Scientist: The target is C1QL from Mytilus coruscus: MNIADSVSKRLLLNSPSTNIVAFSAILDHTVILGPLQVVKYNKILTNIGNAYDPHHGHVVVPTNGIYLVSVTGMNDGAKDIHLELVRNDDLIGTLYLGSNGWSSMSQTLVLSLGENDLIWMRVYNANVYAGHRLVGSANQYYNSFSLLLITPLKYMTRTILK

The starting minibinder is: RRRDDDDDDDDDDDSQSRRRLRRLLREKKEVYQDFIDEYGNDDDLSPEELEQLKENFAQDERDFREYLERRRRRR

Colleague: Every structure and binding outcome here comes from computation, not measurement.

Scientist: Up, down or flat: binding after the binder substitutions L53->I, K54->H and Y67->M?

Colleague: Down, as predicted, so the starting design remains the incumbent. I53 still rests against target I32 and L33, and position 54 makes no lasting contact either way. M67 keeps target L118 but trades H56 for H58. Losing the aromatic ring may matter, though no substitution is isolated.

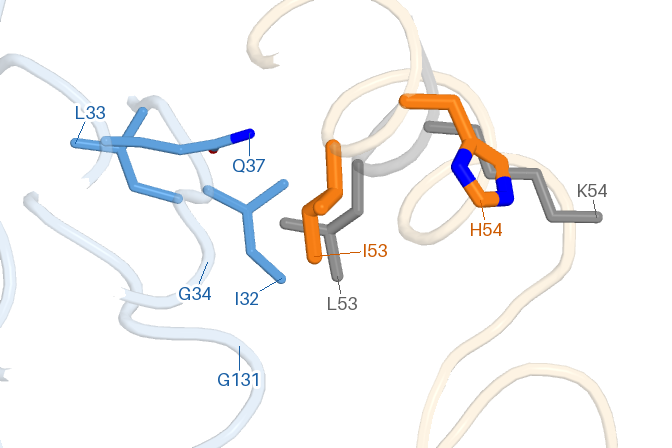
Binder L53->I and K54->H near target I32, L33 and Q37, with old side chains gray, new ones orange and target residues blue. Throughout, dashed lines are the polar contacts of just the one model drawn; the text counts only contacts that most of the models share.

Scientist: Is the S17->D, L53->R mutant going to bind worse?

Colleague: Yes, far worse in the prediction, with no reliable placement on the target. Binder S17 only grazes target N88, whereas L53 sits against target I32 and L33. A charge beside those hydrophobic residues is the likelier problem.

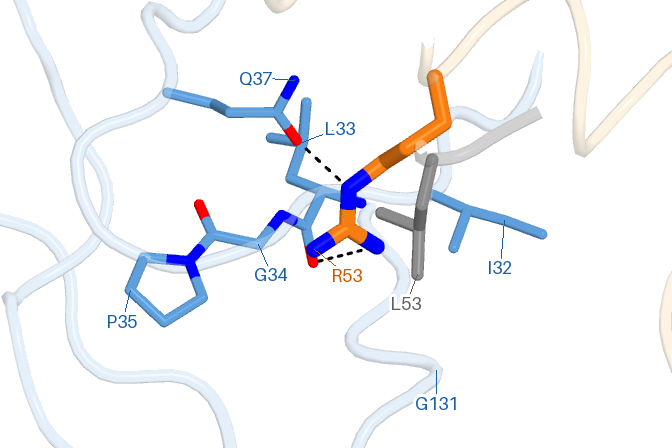
Binder L53->R near target I32, L33 and P35.

Scientist: Does R71->F weaken or strengthen binding?

Colleague: It weakens predicted binding. Binder R71, in a loop, only brushes target N116, and phenylalanine finds no steady partner. Binder L21 also loses target N88, but these contacts explain little.

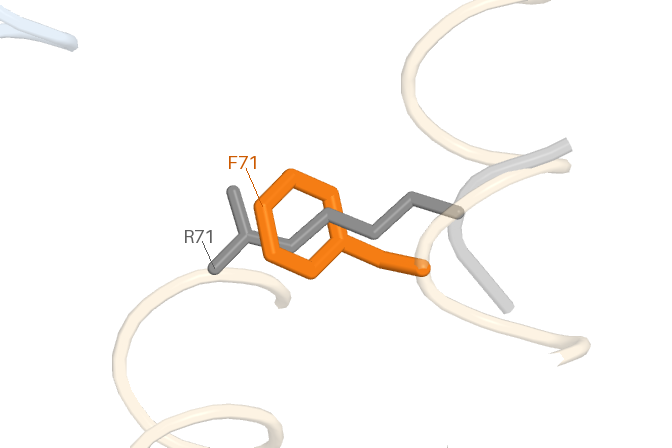
Binder R71->F, with the old binder overlaid on the new pose and no target residue near enough to draw.

Scientist: How would you characterise the impact of N56->F on the bound state?

Colleague: The modelled bound state is greatly destabilised, leaving no trustworthy pose. Binder N56, in helix 3, hydrogen-bonds to the backbone of target I32. Phenylalanine's side chain cannot make that bond and is probably too bulky there.

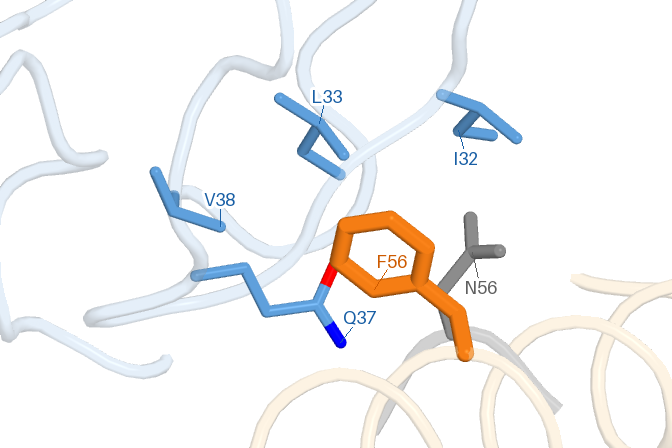
Binder N56->F, overlaid on the earlier pose, near target I32, L33, Q37 and V38.

Scientist: What is your best estimate for D44->E, L53->Q and D60->S together?

Colleague: Much weaker binding, by this estimate, and no dependable pose. Binder D44 hardly reaches target K79, but L53 covers target I32 and L33, and binder D60 meets target Q37 and hydrogen-bonds to the V38 backbone. Either making 53 polar or shortening 60 could be responsible.

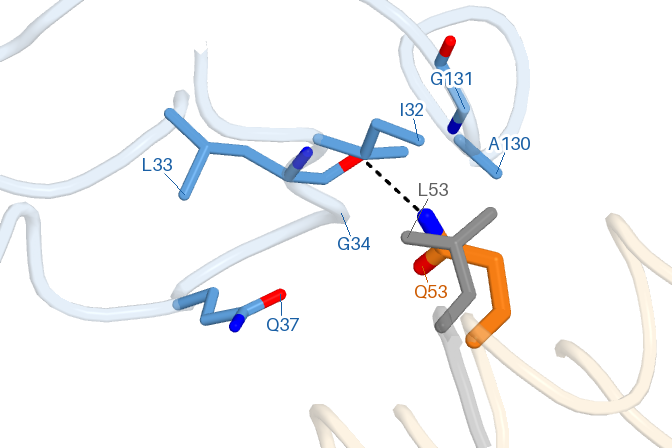
Binder L53->Q near target I32, L33 and A130.

Scientist: Rate R20->A with D63->H: helps, hurts or neutral?

Colleague: It helps predicted binding, and this mutant becomes the incumbent. A20 gives up a salt bridge to target D90, while H63 gives up one to target K40 and leans on target H56. Binder N56 and the L53 backbone gain hydrogen bonds to target Q37, which may outweigh those losses. Neither substitution can take sole credit.

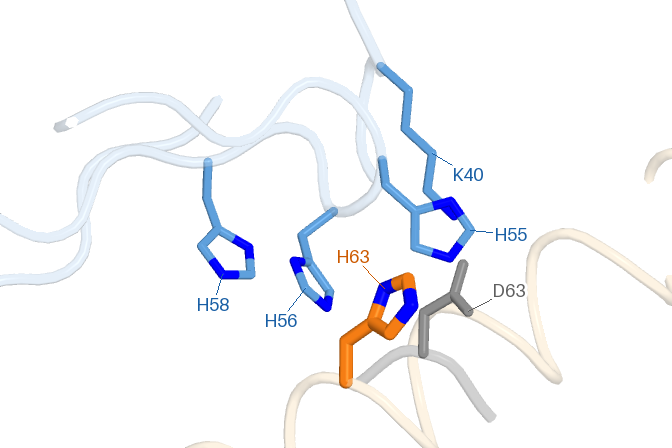
Binder D63->H near target K40, H55 and H56.

Scientist: Up, down or flat after D13->S, L24->Y and F64->Y?

Colleague: Predicted binding is flat, so the incumbent stands. Previously unengaged, position 13 now hydrogen-bonds to the backbone of target E115. Both tyrosines retain their predecessors' contact with target W120, with Y24 adding a hydrogen bond to target L36, and Y64 to target H56 and H58. However, binder K28, L53 and N56 lose hydrogen bonds, perhaps cancelling the gains.

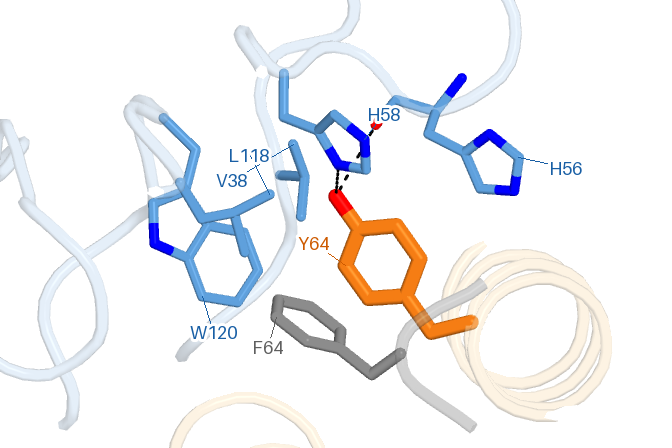
Binder F64->Y near target V38, H56, H58 and W120.

Scientist: Will the K28->Y, E49->V, Q59->R mutant bind worse?

Colleague: No, it is predicted to bind better, and all three carry forward. Y28, like the lysine, lies against target L36 and hydrogen-bonds to its backbone. V49 keeps target I32 but drops a salt bridge to target R133. Less polar side chains may suit L36 and I32. R59 looks unfavourable, replacing a hydrogen bond to target K40 with a nearby like charge, but its own effect is unknown.

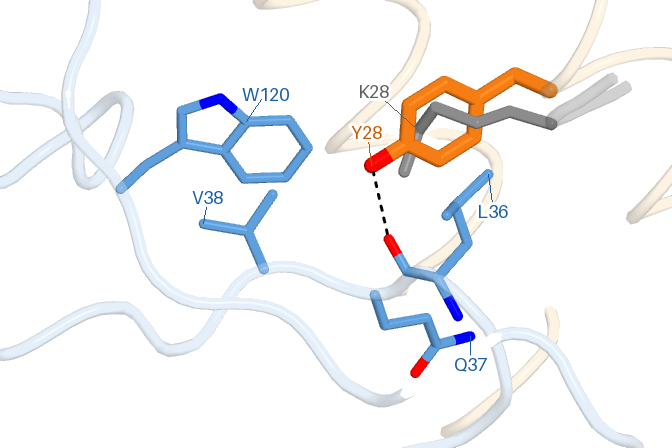
Binder K28->Y near target L36, Q37 and W120.

Scientist: Do Y28->L, Y39->L and F64->Q weaken or strengthen binding?

Colleague: They sharply weaken computed binding, and no convincing pose emerges. In the incumbent, Y28 holds target L36, Y39 hydrogen-bonds to the backbone of target N127, and F64 nestles against target V38 and W120. Removing these rings together probably strips away too much packing and hydrogen bonding.

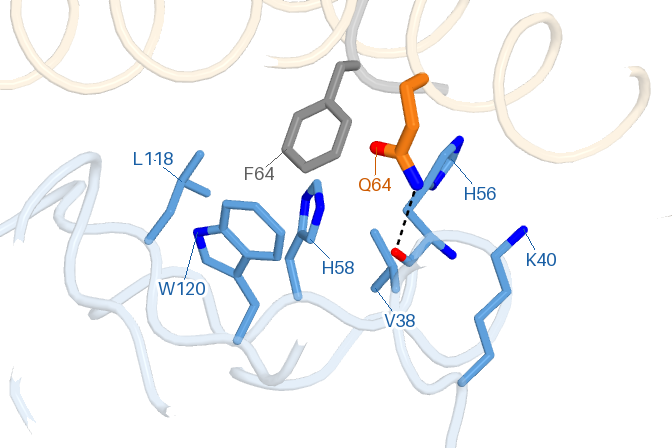
Binder F64->Q near target V38, H58 and W120.

Scientist: What does F35->H do to the bound state?

Colleague: It is predicted to destabilise it. Binder F35, in helix 2, rests on target A130. Histidine instead touches target P35 and hydrogen-bonds to target N127, while binder Y39 loses its own bond to N127, and binder V31 and F57 lose P35. The polar ring seems to disturb its neighbours.

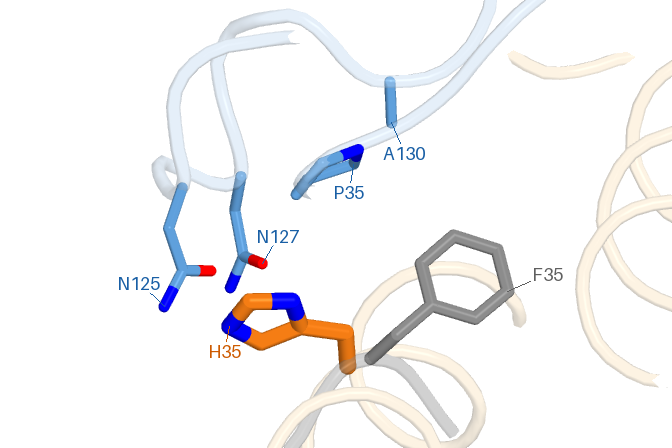
Binder F35->H near target P35, N127 and A130.

Scientist: Would you estimate that L21->V strengthens, weakens or preserves binding?

Colleague: It strengthens it, by this estimate, giving a new incumbent. Binder L21 presses against target L118, which valine scarcely reaches. Binder S17 now meets L118, and binder A20 meets target D89, so the smaller side chain may let this stretch of helix 2 settle closer.

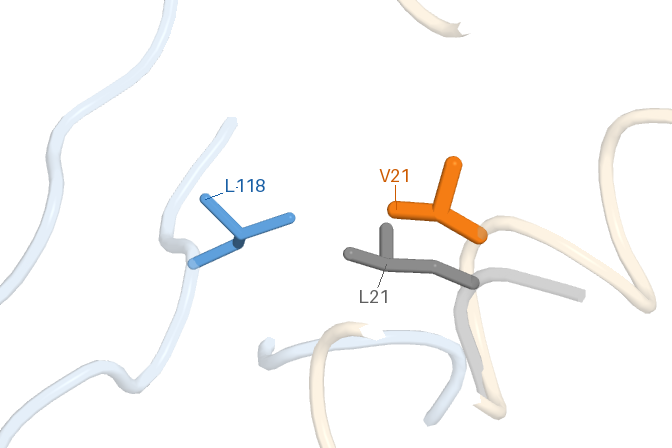
Binder L21->V beside target L118.

Scientist: Rate F35->H with V21 in place: helps, hurts or neutral?

Colleague: It hurts predicted binding. Histidine again leaves target A130 for P35 and N127. Binder V31 loses target P35, binder Y39 loses its hydrogen bond, and binder L24 slips off target L36.

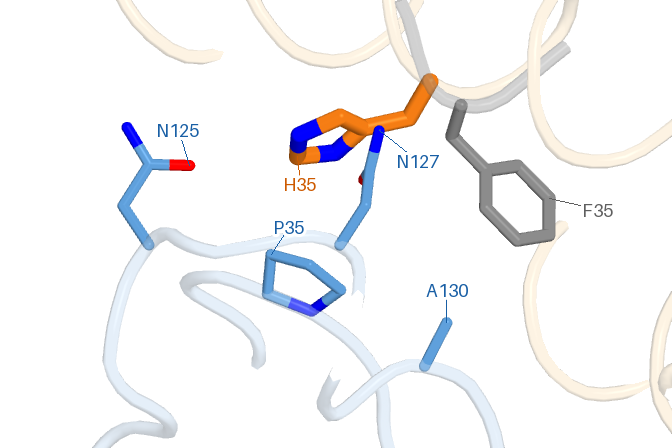
Binder F35->H among target P35, N125, N127 and A130.

Scientist: Up, down or flat after the reversion H63->D?

Colleague: Flat, as computed, so H63 stays. Histidine hydrogen-bonds to target K40 and H55, whereas aspartate forms a salt bridge with K40, and both touch target H56. These appear to be comparable solutions. That hints that R20->A mattered in the earlier pair, although the background has since changed.

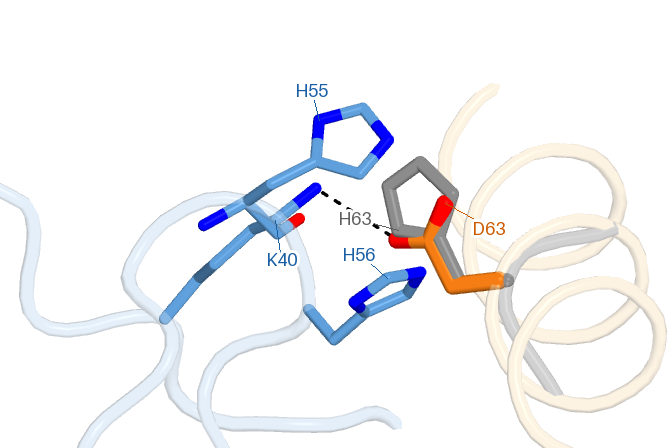
Binder H63->D near target K40, H55 and H56.

Scientist: Is the F35->H, V49->M, R59->T mutant going to bind worse?

Colleague: Yes, worse in the prediction. H35 exchanges target A130 for hydrogen bonds to target N125 and N127, and M49 leaves target I32 for G131. T59, like the arginine in this incumbent, merely skims target K40. Histidine is the main suspect, given its effect alone.

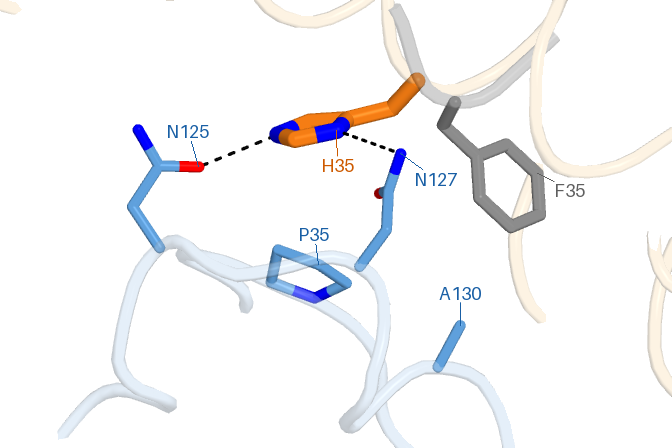
Binder F35->H beside target P35, N125, N127 and A130.

Scientist: Does F35->H with just R59->T weaken or strengthen binding?

Colleague: It weakens modelled binding, even with V49 retained. H35 bonds to target N125 and N127, but binder V31 loses target P35 and binder Y39 loses its bond to N127. Removing the charge at 59 does not make up the difference.

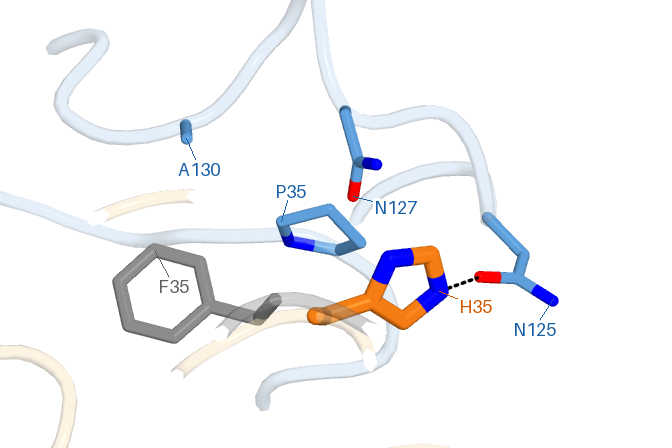
Binder F35->H with target P35, N125 and N127 nearby.

Scientist: How does F35->H with V49->M affect the bound state?

Colleague: The predicted bound state is destabilised. H35 trades target A130 for N127, and M49 trades target I32 for G131. Binder V31 loses target P35, as in every H35 mutant, suggesting that phenylalanine supports this hydrophobic packing.

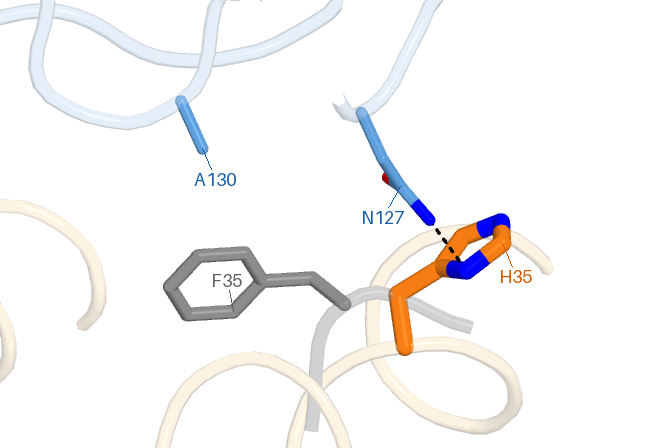
Binder F35->H near target N127 and A130.

Scientist: Which design comes out best?

Colleague: The one carrying R20->A, L21->V, K28->Y, E49->V, Q59->R and D63->H. It is predicted to bind far better than the start, with a confidently modelled interface: RRRDDDDDDDDDDDSQSRRAVRRLLREYKEVYQDFIDEYGNDDDLSPEVLEQLKENFARDERHFREYLERRRRRR

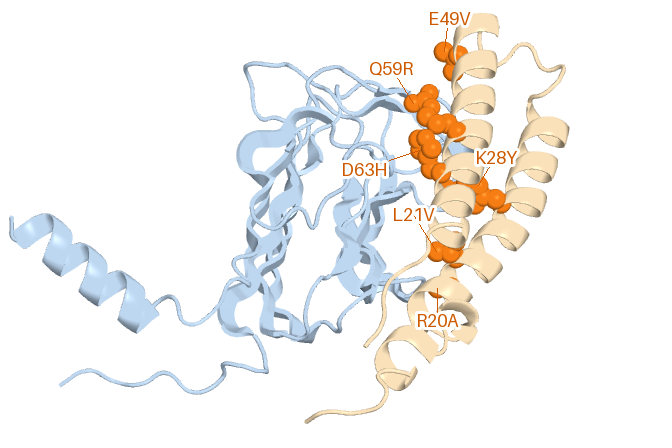
The final complex, with the target pale blue, the binder pale orange and side chains that differ from the start as orange spheres.

Scientist: So what does this target want from a binder?

Colleague: The predictions favour hydrophobic packing along the target's I32 to V38 stretch, secured by hydrogen bonds to its backbone. In binder helix 2, that means L24, Y28 and V31 around target L36, with F35 and Y39 at target A130 and N127. Valine is preferred to leucine at 21, and alanine suffices at 20.

In helix 3, they favour nonpolar V49 and L53 against target I32, compact hydrogen-bonding side chains at 56 and 60, and an aromatic ring at 64 beside target V38 and W120. Position 63 accepts histidine or aspartate. Several of these preferences are inferred from grouped substitutions.

The clearest things to avoid are histidine at 35 and phenylalanine at 56 or 71. Polar residues at 53, and removing the rings at 28, 39 and 64 together, also look costly. Judge any new hydrogen bond by what its neighbours lose.